The target is peptidyl-tRNA hydrolase, an enzyme that frees tRNA from unfinished peptides. The site lies mostly on a helix and the strands beside it.

Target sequence: MELKQIMIIRKDLKLSRGKLAVQVAHASVTSADKSKFKSEWLNHIQKKAVLKCEDLNELLSLFEKAKREGLPCALIRDAGRTEIPAGTVTCVGIGPAPEKDIDKITGDLKLL

The binder is a 116-residue nanobody, which starts as: QLQLVESGGGLVQAGGSMRLSCAASGTIEDLEVGWHRQAPGKQRELVAKIMFEYAFYDDSVKGRFTISRDNTKNTVYLQMNSLKVEDTAVYYCAAGDIEETDWKYWGQGTQVTVSS

In silico complex, binder last:
């Protein structure tokens, strides 16, 4: 069984590269803590990818779809210590979970 | 403890409109808020929910119902248009953590009756 984790970012946010990386890292850790597959995924290659979506509405719809499918997922909000408003939704993490289940949600999205 | 109070229910003719309100005793900005309904002899079902700017609708009400909120009043609304007899139910407001699938807080419900 192939396991993977996906992080989805918004194309419409103007984040520095370092800030974006931190948001992705936050999403990865938080989503993994919710996954029953965490230990197995950690003991292999920890397959990950970062994908992009157009805007907040698309990001939230993907998050909702992951929740409805019962996938481990996390929604990340910025704490307001940066160039964007406090509470801004920046990133969604999904998985680790079986690749086939993740692909139902994210299969049409492009790599960052 | 967050308290939710529904209002706006009543009797309406088929094809009519009605607006339900759900007033919260505290901030709901960071919560997922949903309207559920339960017809006699049926399971309670999600009708619509809102988190941030994202709204989700059950297929049976899509295009006819609109969920919205007013953060200054800590209130969520369900605008119901083109009502059908099958929309008859007790409507409940619920709120929960956006990262959870369970609803933590529930209102008492308001009856909506659609007559033909």
């Amino acid at each position: 069984m192939e396991l993977k984790q996906i992080m989805i970012i918004r194309k419409d946010l103007k984040l520095s590269r370092g800030k974006l990386a931190v948001q992705v890292a936050h999403a990865s850790v938080t989503s993994a803590d919710k996954s029953k597959f965490k230990s197995e995924w950690l003991n292999h290659i920890q397959k990950k990818a970062v994908l992009k979506c157009e805007d907040l509405n698309e990001l939230l719809s993907l998050f909702e779809k992951a929740k409805r499918e019962g996938l481990p997922c996390a929604l990340i909000r910025d704490a307001g210590r940066t160039e964007i408003p406090a509470g801004t939704v920046t990133c969604v993490g999904i998985g680790p979970a079986p690749e086939k289940d993740i692909d139902k949600i994210t299969g049409d999205l492009k790599l960052l | 403890q967050l308290q939710l109070v529904e209002s706006g229910g009543g009797l309406v003719q088929a094809g009519g409109s009605m607006r339900l309100s759900c007033a919260a005793s505290g901030t709901i900005e960071d919560l997922e808020v949903g309207w559920h309904r339960q017809a006699p002899g049926k399971q309670r079902e999600l009708v619509a929910k809102i988190m941030f700017e994202y709204a989700f609708y059950d297929d049976s009400v899509k295009g006819r119902f609109t969920i919205s909120r007013d953060n200054t009043k800590n209130t969520v609304y369900l605008q119901m248009n083109s009502l059908k007899v099958e929309d008859t139910a007790v409507y409940y407001c619920a709120a929960g953590d956006i990262e959870e699938t369970d609803w933590k807080y529930w209102g008492q419900g308001t009856q909506v009756t659609v007559s033909s």

Numbering runs sequentially along each chain, without an antibody scheme. The target's helices present Lys34, Leu56, Asn57, Leu60, Ser61, Phe63, Glu64, Lys67 and Arg68. Its strands add Cys73, Ala74, Leu75 and Arg77, and a loop supplies Val89.

Nothing here is measured at the bench: structures and effects on binding are all computed predictions. Each mutant is built on, and compared with, the best design so far, called the reference.

## E53T/I98V

The binder's Glu53, in CDR2, rests on target Leu56, while Ile98, in CDR3, touches Leu75 and makes a backbone hydrogen bond to Lys67. What happens when E53T/I98V shortens both?

The mutant scores above the starting design and becomes the reference. Thr53 only grazes the target, and Val98 keeps the backbone bond but leaves Leu75. Binder Glu32 also no longer sits close to target Glu64, which may ease repulsion, though neither swap can be credited alone.

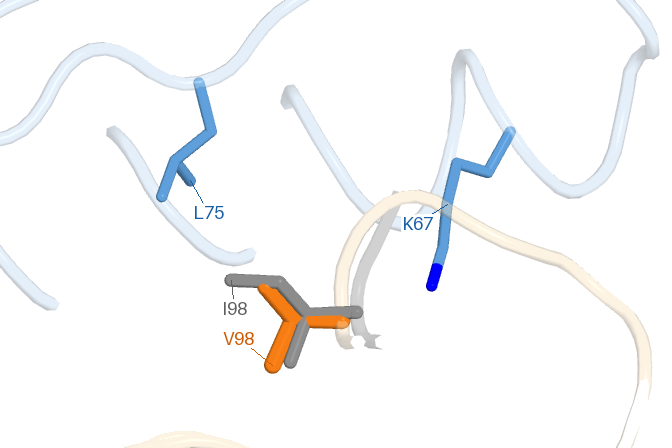
I98V with target Lys67 and Leu75; close-ups show the old side chain gray, the new one orange and target residues blue. In every panel, a dashed line is a polar contact in that particular model; only those that persist from model to model count as bonds in the text.

## E32Y/Y54L

In CDR1, Glu32 forms a salt bridge with target Lys67, and in CDR2, Tyr54 lies across Leu60, Ser61 and Glu64. How does E32Y/Y54L fare?

It scores far below the reference, with no reliable placement on the target. Losing either the charge pair or the broad ring could be responsible.

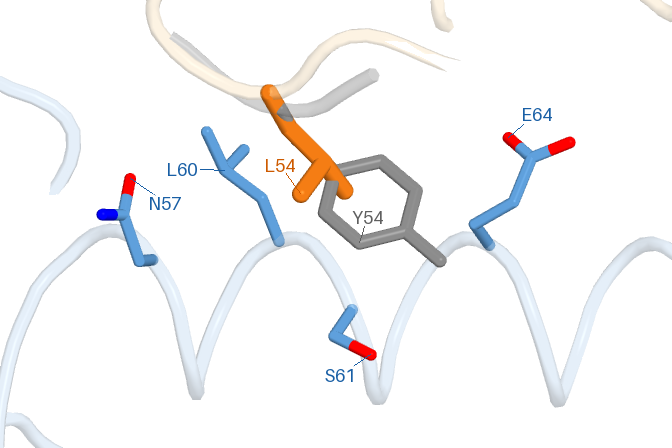
Y54L beside target Asn57, Leu60, Ser61 and Glu64.

## F56H

Phe56, in CDR2, leans against target Glu64 and Arg68. What does the smaller, more polar ring of F56H do?

The mutant scores about level with the reference, so Phe56 stays. His56 touches Glu64 but not Arg68, suggesting that the arginine contact matters little.

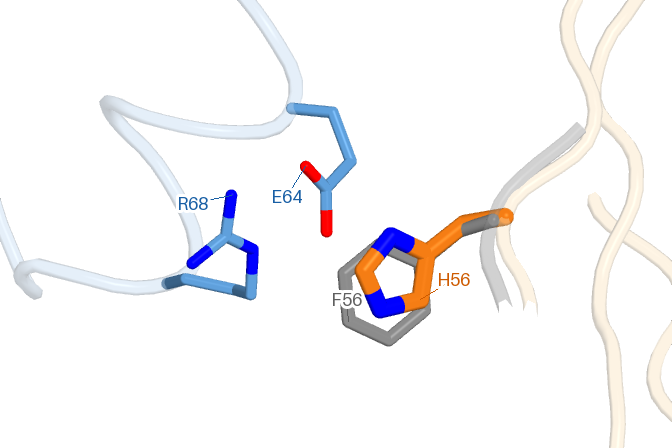
F56H beside target Glu64 and Arg68.

## E99N

CDR3's Glu99 makes a salt bridge with target Lys34 and sits against Phe63 and Leu75. What comes of E99N, which substitutes a shorter, neutral amide?

This mutant scores far above the reference and replaces it. Asn99 still touches Leu75, now hydrogen bonds to that residue's backbone, and makes a backbone hydrogen bond to Lys34. An amide probably suits this spot because it can satisfy the strand's backbone without bringing a charge against hydrophobic side chains.

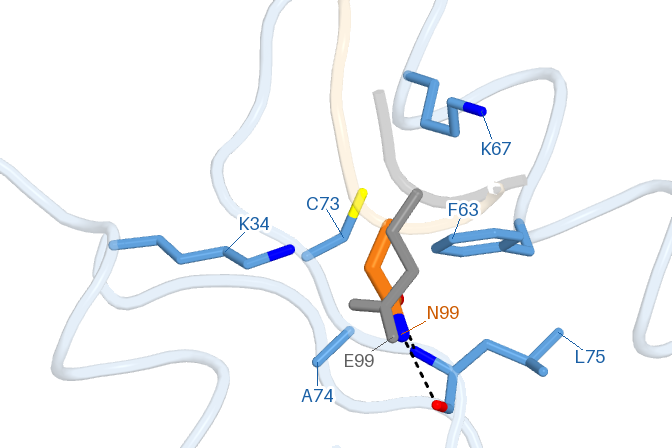
E99N among target Lys34, Phe63, Lys67 and Cys73 to Leu75.

## D30P/N99D

Asp30, in CDR1, pairs with target Arg77, and Asn99 bonds to target Lys34 and Leu75. Where does D30P/N99D land?

Far below the reference. Pro30 hardly reaches Arg77, although binder Glu29 picks up a salt bridge there. Asp99 keeps both hydrogen bonds and adds a salt bridge to Lys34, but stops nestling against Leu75. A charge at 99 may be costly to strip of water, though the proline could also contribute.

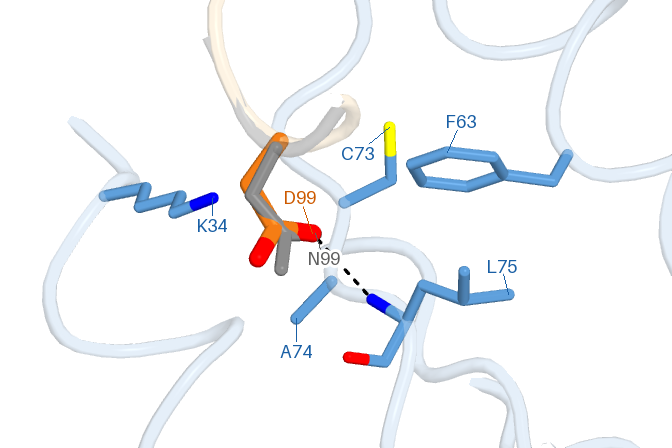
N99D with target Lys34, Phe63 and Cys73 to Leu75.

## D30I

Suppose only binder Asp30 changes, the residue that lies against target Arg77 and pairs with its charge. What does D30I do?

It scores much like the reference and is not kept. Ile30 touches Arg77 without a salt bridge, so that charge pair appears dispensable.

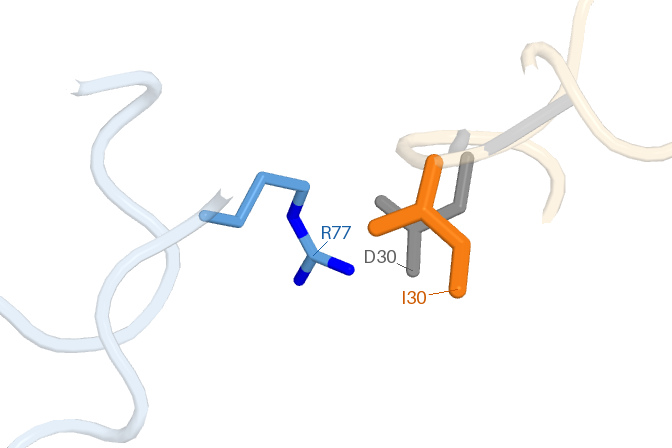
D30I next to target Arg77.

## V98W/N99L

In CDR3, Val98 bonds through its backbone to target Lys67, and Asn99 bonds to Lys34 and Leu75. What if V98W/N99L puts large hydrophobic side chains here?

The score falls far below the reference, and no dependable pose emerges. Tryptophan may crowd the site and leucine lacks the amide's hydrogen bonding, but their effects cannot be separated.

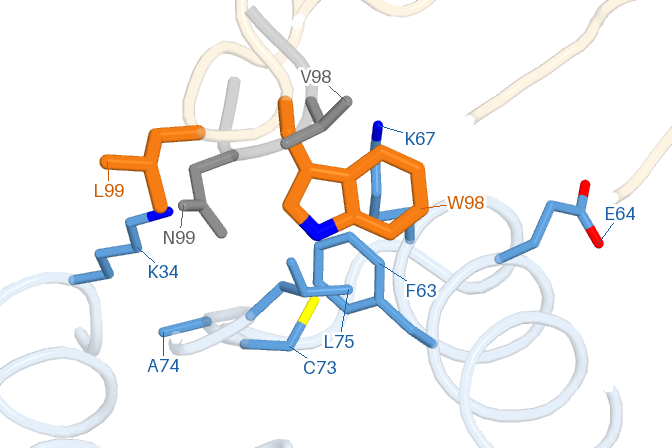
V98W/N99L laid onto the earlier design's pose, near target Lys34, Phe63, Lys67 and Leu75.

## F56Y/V98P

Binder Phe56 contacts target Glu64 and Arg68, and Val98 has its backbone bond to Lys67. How does F56Y/V98P, adding a hydroxyl and stiffening CDR3, compare?

It scores about even, and the reference stands. Tyr56 and Pro98 preserve those contacts. Proline has no backbone NH, so the bond presumably uses the carbonyl oxygen.

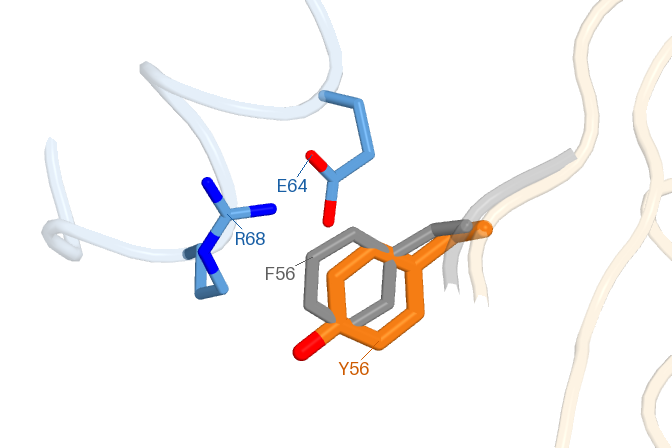
F56Y with target Glu64 and Arg68.

## M51W

Met51, in CDR2, fits against target Leu60, Phe63 and Glu64. What follows when M51W enlarges it?

This single swap scores far below the reference and leaves the binder's position uncertain. A flexible methionine likely follows the helix surface where a bulky, rigid indole cannot.

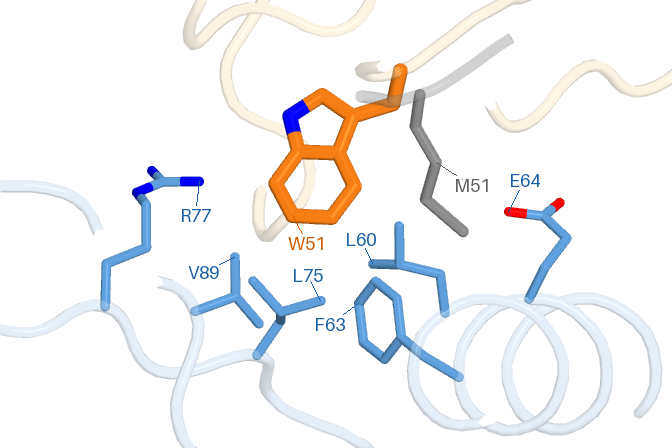
M51W among target Leu60, Phe63, Glu64, Leu75, Arg77 and Val89.

## F52Y

CDR2's Phe52 touches target Leu60, Leu75, Arg77 and Val89. Does the hydroxyl of F52Y change anything?

The mutant scores on a par with the reference, and Phe52 remains. Tyr52 keeps the hydrophobic contacts and hydrogen bonds to Arg77, while binder Glu100 loses its backbone bond to target Lys67. The new bond may merely repay the hydroxyl's lost contact with water.

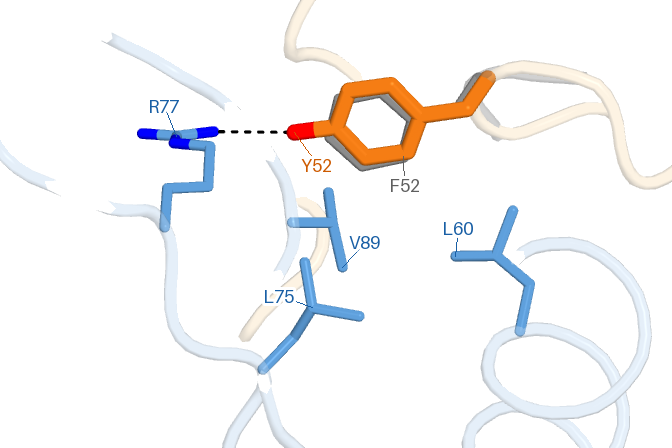
F52Y with target Leu60, Leu75, Arg77 and Val89.

## F52Y/V98P

With binder Phe52 on that same patch and Val98 bonded to target Lys67, what does F52Y/V98P do as a pair?

Its score is roughly unchanged from the reference, which stays. Tyr52 bonds to Arg77 but leaves Leu75, which Pro98 now touches. Binder Asp30 loses its salt bridge, again suggesting some freedom around Arg77.

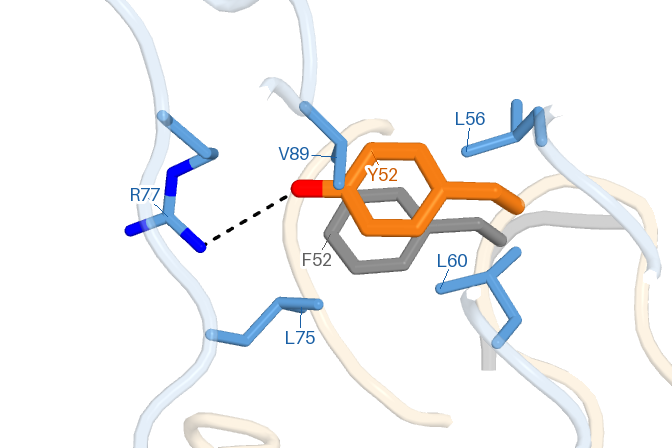
F52Y with target Leu56, Leu60, Leu75, Arg77 and Val89.

## F56D/N99P

Binder Phe56 lies on target Glu64 and Arg68, while Asn99 links to Lys34 and Leu75. What should we expect from F56D/N99P?

It scores far below the reference, and the complex cannot be modelled with confidence. Aspartate might repel Glu64, and proline both removes the amide and constrains the loop; either could account for this.

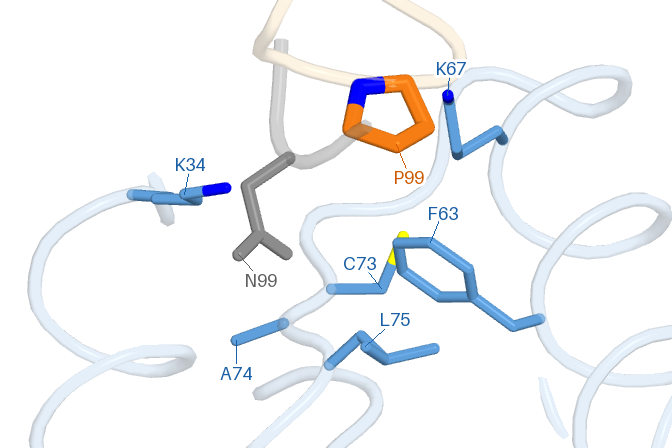
N99P laid onto the earlier design's pose, near target Lys34, Phe63, Lys67 and Leu75.

## N99L/E100D

Beside Asn99 and its bonds to target Lys34 and Leu75, CDR3's Glu100 makes a backbone bond to Lys67. How does N99L/E100D turn out?

The mutant scores far below the reference, without a trustworthy pose. Both Leu99 mutants have now fallen sharply, which is consistent with a need for the amide, though each carries a second swap.

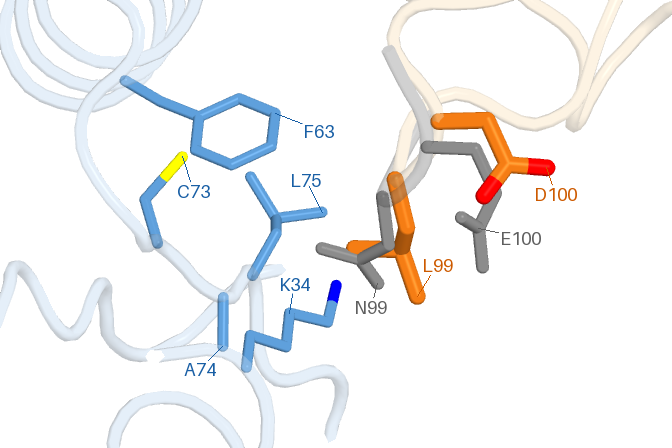
N99L/E100D near target Lys34, Phe63 and Cys73 to Leu75.

## K49H/F56Y

Lys49, in CDR2, forms a salt bridge with target Glu64, and Phe56 touches Glu64 and Arg68. What is the effect of K49H/F56Y?

The pair scores below the reference. Tyr56 keeps the ring's contacts, while His49 trades the salt bridge for a hydrogen bond. Since Tyr56 is tolerated alongside Pro98, the lost charge is a plausible cause, but it is not tested alone.

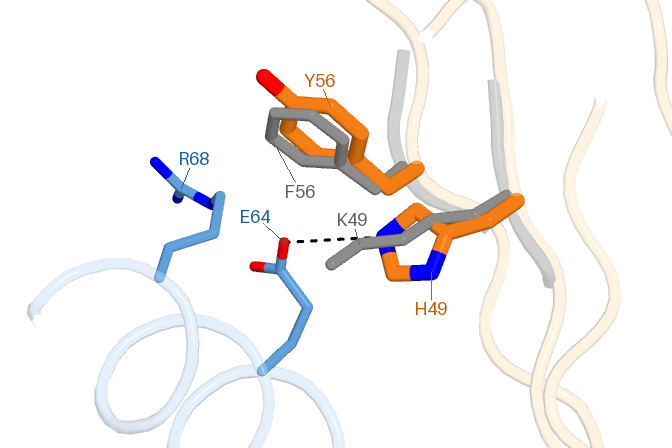
K49H/F56Y with target Glu64 and Arg68.

## V98P/N99M

Return to binder Val98, bonded to target Lys67, and Asn99, bonded to Lys34 and Leu75. Where does V98P/N99M stand?

It scores far below the reference. Pro98 keeps its bond. Met99 holds on to Lys34 and rests on Ala74 and Leu75, but makes no bond to the strand's backbone. With Pro98 tolerated in other pairings, that missing bond is a reasonable suspect.

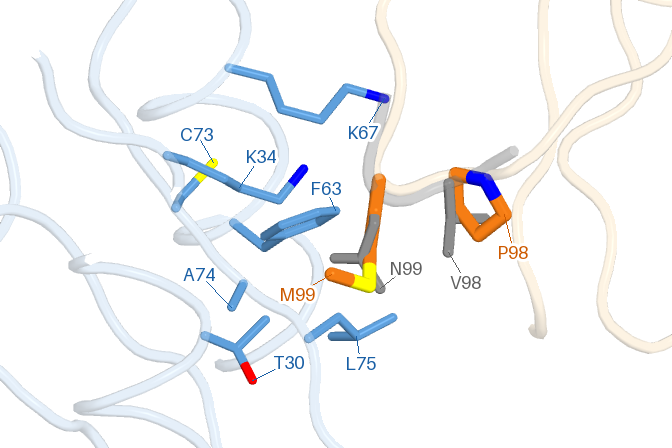
V98P/N99M near target Lys34, Lys67, Ala74 and Leu75.

## F56N/N99M

F56N/N99M replaces the binder's ring on target Glu64 and Arg68 along with its amide at Leu75. What results?

A score far below the reference, and no settled pose from which to read contacts. This fits the other Met99 mutant, although losing the ring may also matter.

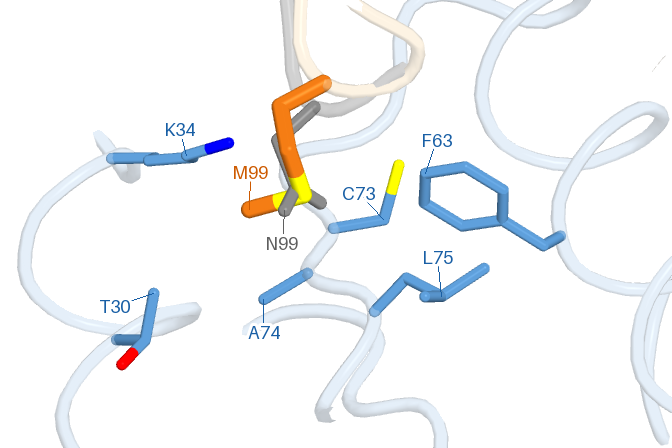
N99M with target Thr30, Lys34, Phe63 and Cys73 to Leu75.

## F56G/E100D

Binder Phe56 covers target Glu64 and Arg68, and Glu100 has a backbone bond to Lys67. What if F56G/E100D trims both?

The mutant scores below the reference. Gly56 makes no lasting contact, Asp100 only brushes Lys34 and Lys67, and binder Asn99 no longer sits snugly on Leu75. Looser packing may outweigh a new hydrogen bond from binder Thr53 to target Asn57, but each swap's share is unknown.

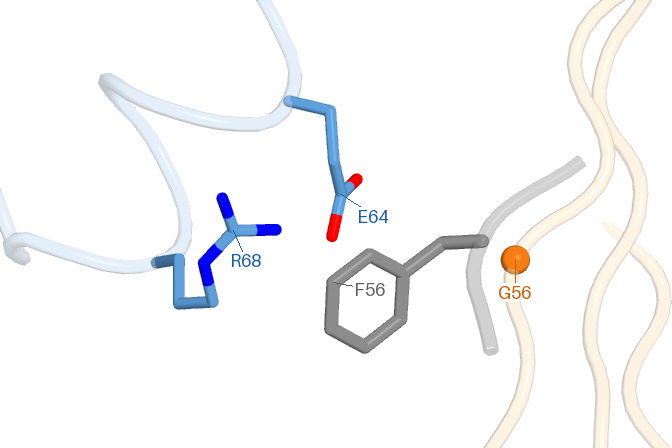
F56G beside target Glu64 and Arg68.

## What the target wants

The best design carries E53T/I98V/E99N. It scores far above the start, and its interface is predicted with moderate confidence.

Its sequence: QLQLVESGGGLVQAGGSMRLSCAASGTIEDLEVGWHRQAPGKQRELVAKIMFTYAFYDDSVKGRFTISRDNTKNTVYLQMNSLKVEDTAVYYCAAGDVNETDWKYWGQGTQVTVSS

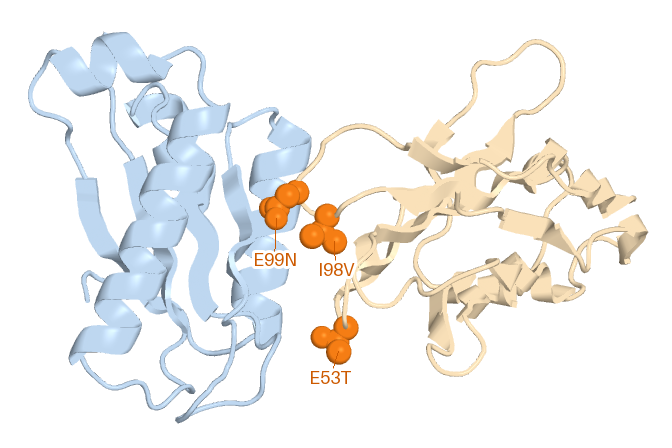
The final complex, with the target pale blue, the binder pale orange and the side chains changed by E53T/I98V/E99N as orange spheres.

The predictions favor a hydrophobic CDR2 face, with flexible Met51 and aromatic Phe52 and Tyr54 gathered around target Leu60. Around it, they favor keeping binder Lys49 paired with target Glu64 and binder Glu32 with target Lys67, though the evidence for positions 32, 49 and 54 comes from double swaps. The clearest preference is for a small neutral amide at binder position 99, bonding to the backbone of target Leu75.

Other binder positions allow some latitude: Asp or Ile at 30, Phe or Tyr at 52, a Phe, His or Tyr ring at 56, and Val or Pro at 98, which bonds through its backbone. The predictions disfavor tryptophan at 51 and every tested pairing that replaces Asn99, shortens Glu100 or removes the ring at 56. An extra salt bridge or hydrogen bond does not by itself promise tighter predicted binding.